Researcher: A phenylalanine sits on an exposed strand of this target, a bacterial dehydratase, and a 68-residue minibinder lies against it. These are the sequences.

Target: MPGPGKTFDELSLGQVFLGGPRHVSRADIATFATVSGDHTALHCDDAYAATTPFRGVVAHGVLNLAVATGLAYDTGAFEGTVLAVRSMDVRFDRPVRPGDELRLRLKVLELDQRPKPDRGRVAFDVQLKNQEGRVVLSGRWSLLIRRQSG

Starting binder: MRLKLEVEIPEDQFKAAGKEPEIKKEENSKVITEYNKEKNTYRAIGEFDGDNSEALFKFLRKYSEFIV

Predicted starting complex, target first:
């Protein structure tokens, strides 16, 4: 049963989807450290992190990526219509600190010029921004998206 | 799935962490370090194809202090 997400034929070049906000807490960072097994002191040890250029604990970059994917889901654009993630280019631009608020912007960069009858490829520009409007994670995601049945 | 990860690291932090530039090309992965003289930064770029999880986790571990 198709979901409420956008089919390939409902997407337009330059179309924007906005997700968020999502606060990132110390509890989120601790949970991610446990789930991932990544207990790097920069993310988990206040005394150590204070000595680094970050001057305090910061979130794992991979947690920020996970948050971005959750915010993409929250847009509603992809529910039931994404067949596959073909690729992700991800740049870790700025740290996220406990208490930061993140918002996602996805913009359609490319639409498949010769889609299959049942699916098309779509590339999105990805920007995850903090409450100051600064990009903390960016990239380009290429998805395989279902088409409307004939 | 293809995954490409990129992080930009100030030169002083890269060297203070004892890291060395690299160029590694394997069957399903590519890891390179590029120097930008205008910014005095290194860009660590890892590209991972298919099920090469070992190369991906080595990249994440090597650059863990910068992947924030």
């Amino acid at each position: 049963m198709p979901g409420p997400g956008k089919t390939f034929d409902e997407l337009s070049l330059g179309q924007v989807f906005l997700g968020g906000p999502r606060h990132v807490s110390r509890a989120d960072i601790a949970t991610f450290a446990t789930v991932s097994g990544d207990h790097t002191a920069l993310h988990c040890d206040d005394a150590y992190a204070a000595t680094t250029p970050f001057r305090g604990v910061v979130a794992h970059g991979v947690l920020n990526l996970a948050v971005a994917t959750g915010l993409a889901y929250d847009t509603g654009a992809f529910e039931g219509t994404v067949l596959a993630v073909r690729s992700m280019d991800v740049r870790f631009d700025r740290p996220v600190r406990p208490g930061d608020e993140l918002r996602l912007r996805l913009k359609v960069l490319e639409l498949d010029q010769r889609p299959k009858p049942d699916r098309g490829r779509v590339a999105f520009d990805v920007q995850l921004k903090n409450q100051e409007g600064r990009v903390v994670l960016s990239g380009r995601w290429s998805l395989l998206i279902r088409r409307q049945s004939g | 799935m293809r995954l490409k990860l990129e992080v930009e690291i100030p030169e002083d932090q890269f060297k203070a962490a004892g890291k060395e530039p690299e160029i590694k090309k394997e069957e399903n992965s590519k890891v390179i370090t590029e120097y930008n003289k205008e910014k005095n930064t290194y860009r660590a770029i890892g590209e991972f194809d298919g099920d090469n999880s070992e190369a991906l986790f080595k990249f994440l571990r090597k650059y863990s202090e910068f992947i924030v």

How do the two meet?

Modeller: Every structure and binding effect here is computed, and none is measured. The phenylalanine is the target's F92, at the end of a strand running from V85. The binder's first strand pairs with it through backbone hydrogen bonds from R2, K4 and E6, while L3, L5 and V7 lay nonpolar side chains against the target. Salt bridges link the binder's R2 to the target's D89, and its E6 and E8 to the target's R91. The binder's tail, I67 and V68, rests on F92 and neighboring residues.

Researcher: Each design is compared with the incumbent, the best so far, which is initially the starting binder. What does Q13F do? The glutamine, in the binder's first helix, rests against the target's P53.

Modeller: It is predicted to destabilize the complex. F13 makes no lasting contact with the target, and the binder's R43 comes near the target's R91, which is also positive. Aromatic rings often stack well on proline, but this one apparently finds no such seat.

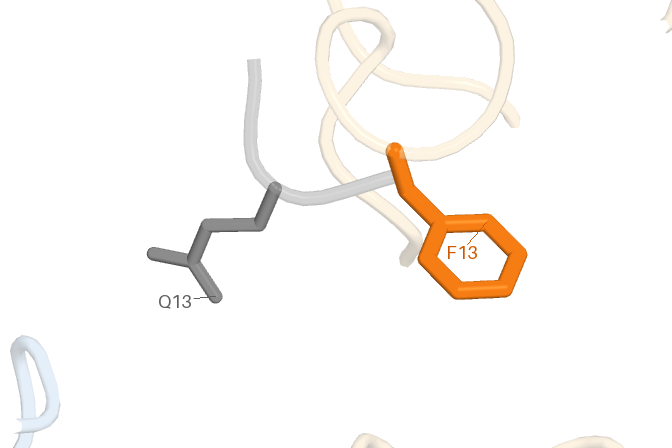
Q13F, with the old binder laid onto the new pose and no target residue near enough to draw; close-ups show old side chains in gray, new ones in orange and target residues in blue. In every panel, a dashed line is a polar contact in that particular model; the text follows the consensus of the predictions, so the two can differ.

Researcher: What about K4S, V7Y and S64R together? K4 pairs with the backbone of the target's M88 and V90 and leans on D89. V7 touches F92, and S64, in the second helix, grazes the target's T40 and H43.

Modeller: Predicted affinity decreases sharply, and no reliable pose emerges. Serine gives up a positive charge beside D89, while tyrosine and arginine add bulk near the target. Any of these could matter, and the result cannot separate them.

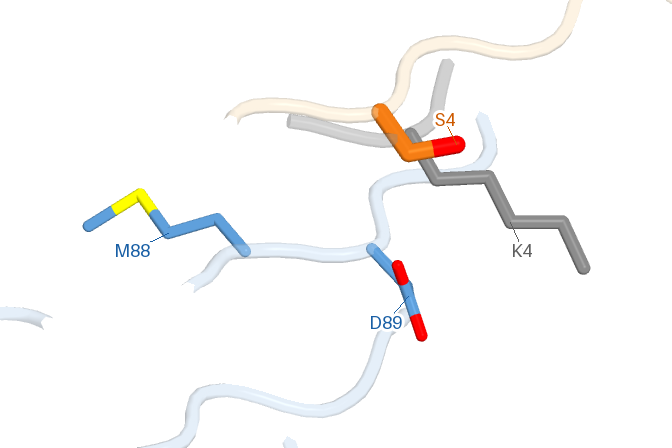
K4S beside the target's M88 and D89.

Researcher: And K4D alone, replacing that same lysine next to D89?

Modeller: It is predicted to be severely damaging. D4 keeps both backbone partners, and the binder's S64 gains a hydrogen bond to the target's T40, but two carboxylates now sit close together. Repulsion between D4 and D89 is the likely cause: a strand can stay paired and still present an unsuitable side chain.

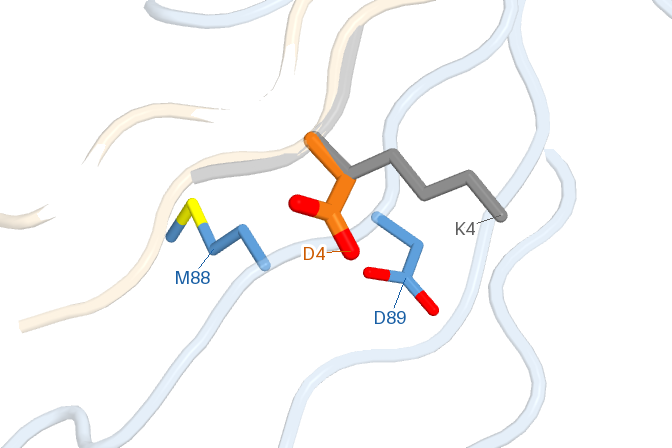
K4D with the target's M88 and D89.

Researcher: In the tail, I67 makes a backbone hydrogen bond with the target's G61 and sits against F92. How does I67L fare?

Modeller: It is predicted to be tolerated, with no real gain, so the incumbent stays. L67 preserves both interactions. The backbone bond needs no particular side chain, and leucine seems to offer F92 a comparable nonpolar surface.

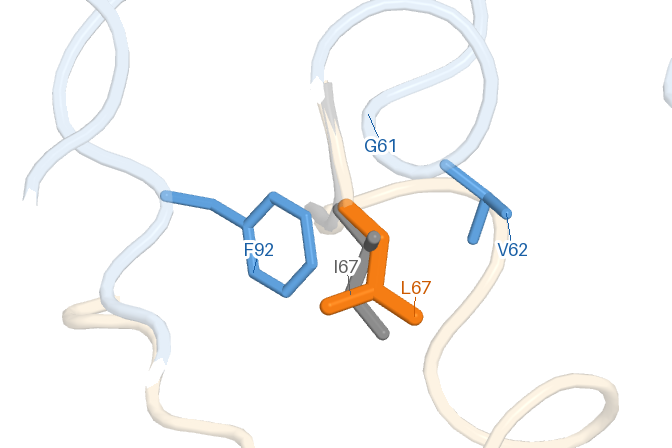
I67L among the target's G61, V62 and F92.

Researcher: E6D shortens an acid that pairs with the backbone of the target's V90 and F92, lies along R91 and forms a salt bridge with it. What follows?

Modeller: Predicted affinity is essentially unchanged, and the replacement is not kept. D6 retains the pairing and the contact with R91 but loses the salt bridge, and the binder's R43 again approaches R91. That bridge therefore seems to contribute little, as is common for ion pairs exposed to water.

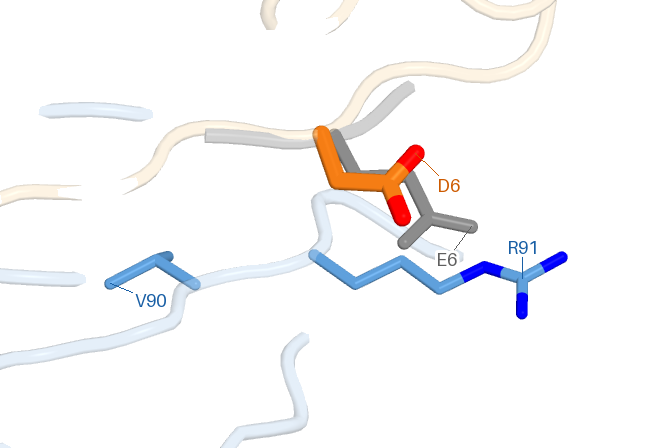
E6D next to the target's V90 and R91.

Researcher: E65, in the second helix, only brushes the target's L42, Y48 and F54. What is predicted for E65K?

Modeller: The complex is predicted to be destabilized. K65 brushes the same residues, but elsewhere the binder's V7 loses contact with F92, and its Q13 with P53. The charge reversal may shift how the binder sits, although the local contacts do not show why.

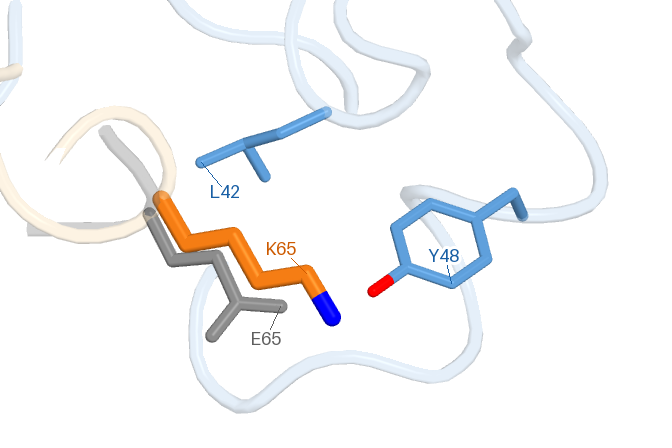
E65K near the target's L42 and Y48.

Researcher: Suppose E65K comes with L5I and V7T. L5 lies against the target's V90 and F92, and V7 against F92.

Modeller: That combination is predicted to be very damaging, and it leaves no trustworthy pose. Isoleucine moves a branch toward the backbone, and threonine brings a hydroxyl to a nonpolar contact, so both could disturb the fit around F92. E65K is already unfavorable alone, however, and their separate shares are unknown.

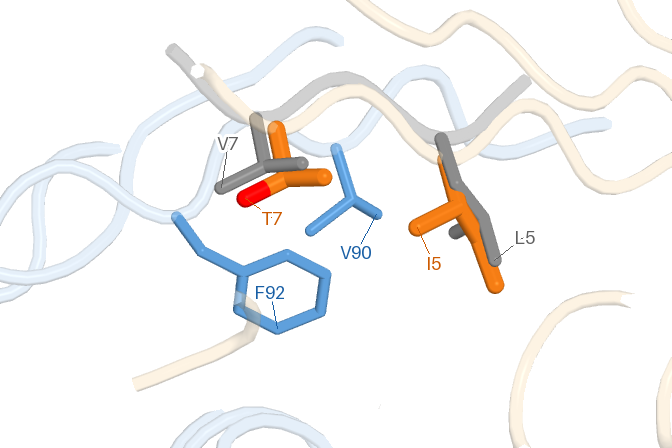
L5I and V7T with the target's V90 and F92.

Researcher: Next come K4R, E6T and V68D. K4 and E6 are the paired strand residues beside D89 and R91, and the terminal V68 nestles against the target's F54, V58 and P95.

Modeller: Predicted affinity decreases steeply, with no dependable placement of the binder. V68D is a plausible culprit, since it would bring a charged side chain into a nonpolar patch where it must shed water. That is only an inference, because both strand replacements accompany it.

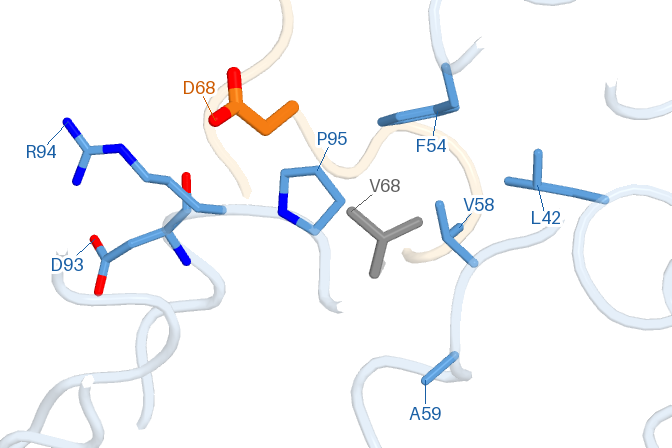
V68D, laid onto the earlier design's pose, among the target's L42, F54, V58, A59, D93, R94 and P95.

Researcher: How about R2K, E8Q and E65V? R2 pairs with the backbone of the target's R86 and M88, touches S87 and bridges to D89. E8 bridges to R91, and E65 has only its glancing contacts.

Modeller: Together they are predicted to destabilize the complex greatly, and the pose becomes too uncertain to read. Lysine has less reach than arginine, glutamine cannot form a salt bridge, and valine suits helices poorly. These small costs might add up, but none is isolated.

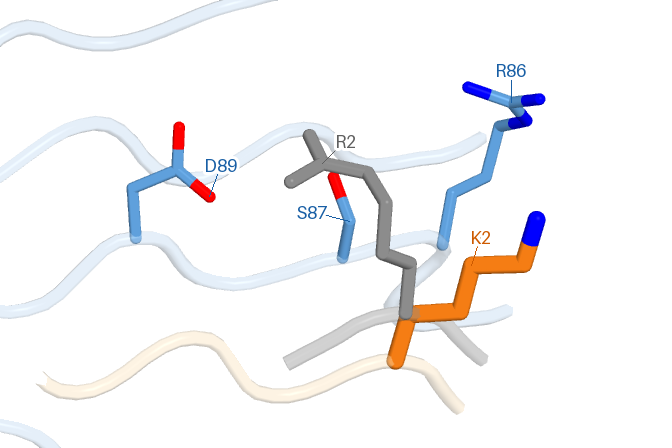
R2K alongside the target's R86, S87 and D89.

Researcher: V7F changes the strand valine whose one partner is the target's F92. What happens?

Modeller: Predicted affinity increases, and this design becomes the incumbent. F7 stays against F92, and the binder's V68 gains a hydrogen bond from its backbone to the target's N64. The binder's R43 nears R91 here too, so that proximity is a poor guide to outcome. The larger ring probably covers F92 more fully. The similar V7Y appears only alongside other replacements, so it does not test this idea.

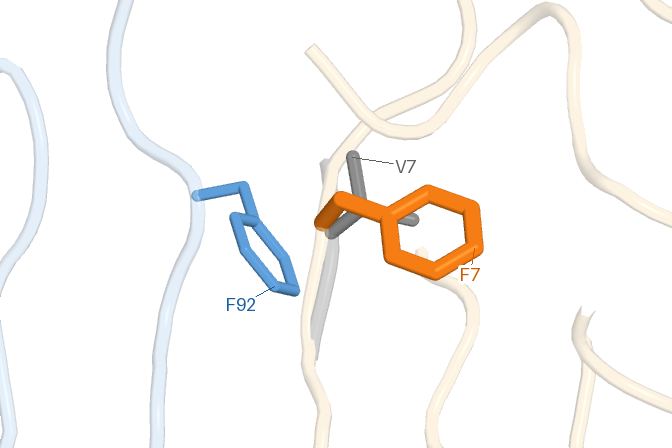
V7F against the target's F92.

Researcher: With F7 in place, what do E27K, T33V and I45V do? E27 is in a loop, T33 in the third strand and I45 in the fourth, and none has a lasting contact with the target.

Modeller: The set is predicted to be advantageous, and all three join the incumbent. The new residues also stay clear of the target, so contacts do not explain the gain. Valine suits strands and might steady the binder's fold, but no single replacement can be credited.

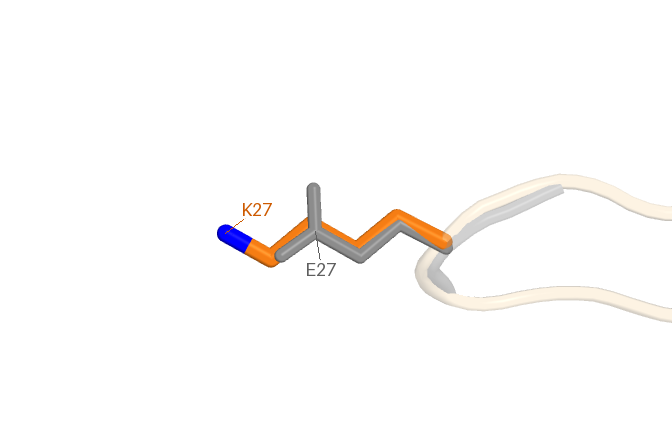
E27K, with no target residue close enough to be drawn.

Researcher: Now consider Q13E, K19L and E20K. Q13 still touches the target's P53, while the loop residues K19 and E20 make no regular contact.

Modeller: Predicted affinity decreases heavily, and no convincing pose is found. Exposing a leucine and rearranging charges could unsettle the binder's loop, but there are no contacts from which to judge.

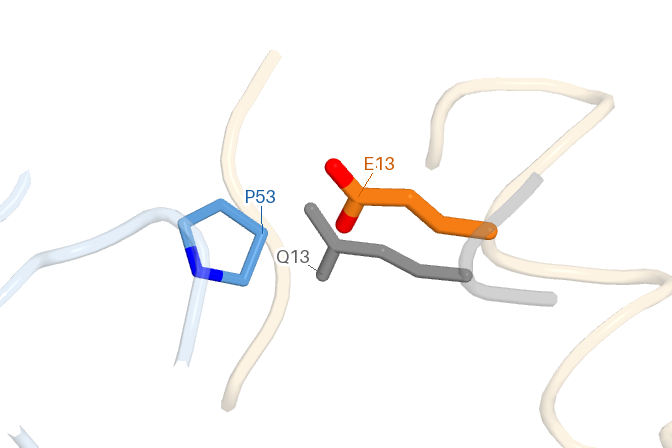
Q13E by the target's P53.

Researcher: What if Q13E is instead combined with S53T and F57Q? Those two binder positions are in the second helix, out of steady contact with the target.

Modeller: These replacements are predicted to be tolerated, without displacing the incumbent. E13 only skims the target's P53, and the binder's T53 and Q57 remain outside the interface. Since Q13E is accommodated here, suspicion for the previous design shifts toward K19L and E20K.

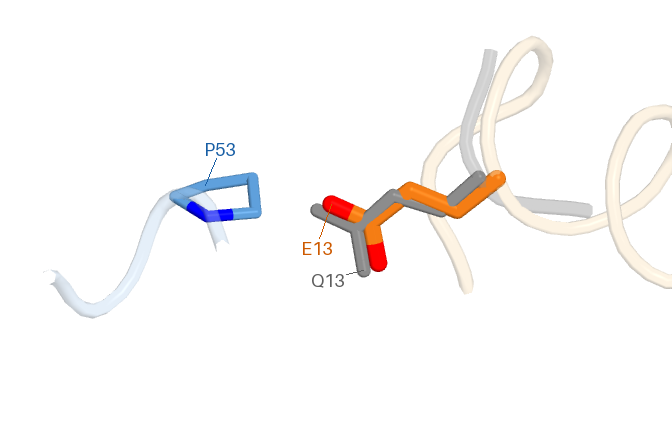
Q13E and the target's P53.

Researcher: Take E6D, E65F and V68I. In the incumbent, E6 is paired and touches R91 without a salt bridge, and E65 grazes the target's T40 and L42. V68 contacts F54, V58 and P95 and bonds to N64.

Modeller: A large destabilization of the complex is predicted. D6 forms a salt bridge with R91 and F65 settles on T40, but I68 loses both P95 and N64. On the binder's strand, L3 leaves M88 and L5 leaves V90. E6D alone is neutral in the starting binder, so the likelier explanation is that extra bulk near the tail pushes the binder out of position.

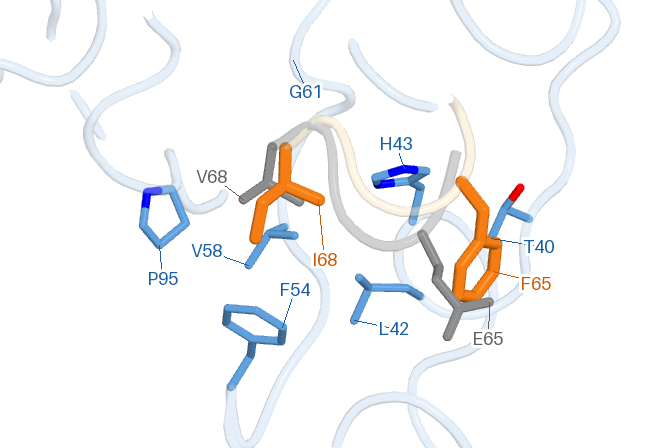
V68I and E65F among the target's T40, L42, H43, F54, V58, G61 and P95.

Researcher: And R2S, F7R and I67M? R2 now has its backbone pairing and its contact with S87. F7 and I67 both touch F92, and I67 also bonds to G61.

Modeller: They are predicted to be highly damaging. S2 stays paired but loses S87, and M67 keeps the contacts of isoleucine. R7 still touches F92 and adds hydrogen bonds to the backbone of the target's F92 and D93, while the binder's V68 loses its bond to N64. The new polar bonds may be poor compensation for an aromatic ring, though the other replacements could contribute.

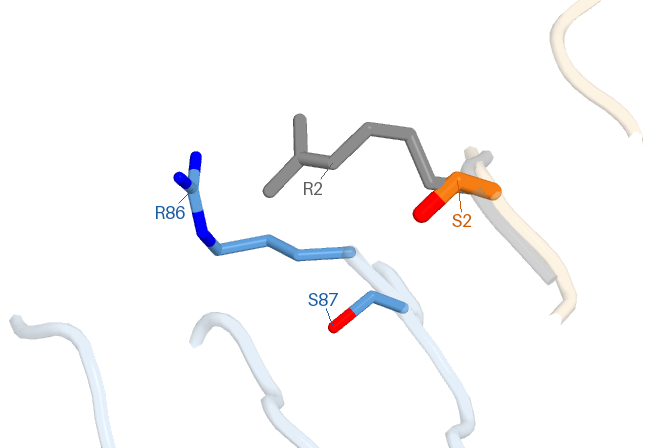
R2S beside the target's R86 and S87.

Researcher: What does Q13E do by itself to the glutamine resting on P53?

Modeller: Predicted affinity hardly moves, and the incumbent stands. E13 makes only faint contact with P53, which suggests that this contact is minor. The penalty for Q13F may then owe more to the ring's bulk or nonpolar character than to losing P53.

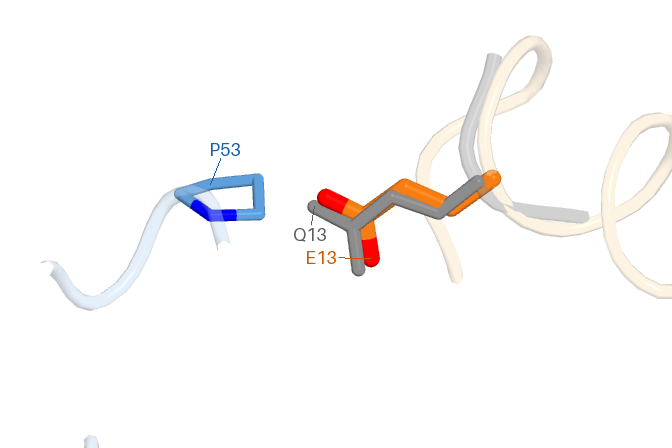
Q13E near the target's P53.

Researcher: Which design is best overall?

Modeller: The one carrying V7F, E27K, T33V and I45V, which is predicted to bind more strongly than the starting binder, with a confidently modelled interface.

Final binder: MRLKLEFEIPEDQFKAAGKEPEIKKEKNSKVIVEYNKEKNTYRAVGEFDGDNSEALFKFLRKYSEFIV

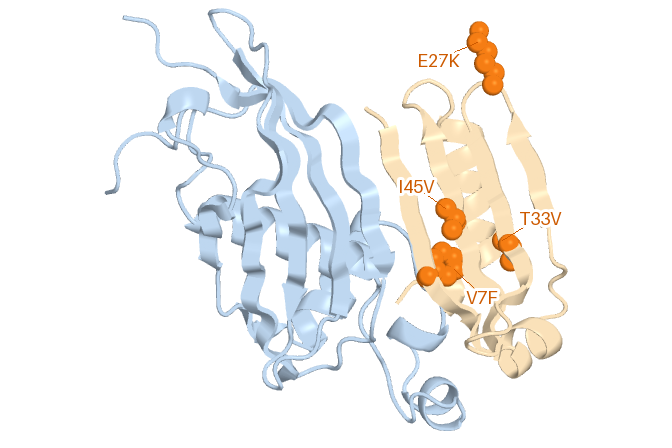
The whole final complex, with the target in pale blue, the binder in pale orange and the side chains that differ from the start as orange spheres.

Researcher: So what does this target want from a binder?

Modeller: The predictions favor a strand paired to the target's through binder positions 2, 4 and 6, with leucines at 3 and 5 against M88, V90 and F92, and phenylalanine at 7 against F92. Position 4, beside D89, suits lysine and rejects aspartate, while 6 accepts either acid. The starting salt bridges appear dispensable, since the best design lacks them.

At the tail, they favor isoleucine or leucine at 67, bonded to G61, and valine at 68 against F54, V58 and P95. They argue against phenylalanine at 13 and lysine at 65. With less certainty, because the evidence comes from combined replacements, they also discourage polar side chains at 7, a charge at 68 and added bulk around the tail.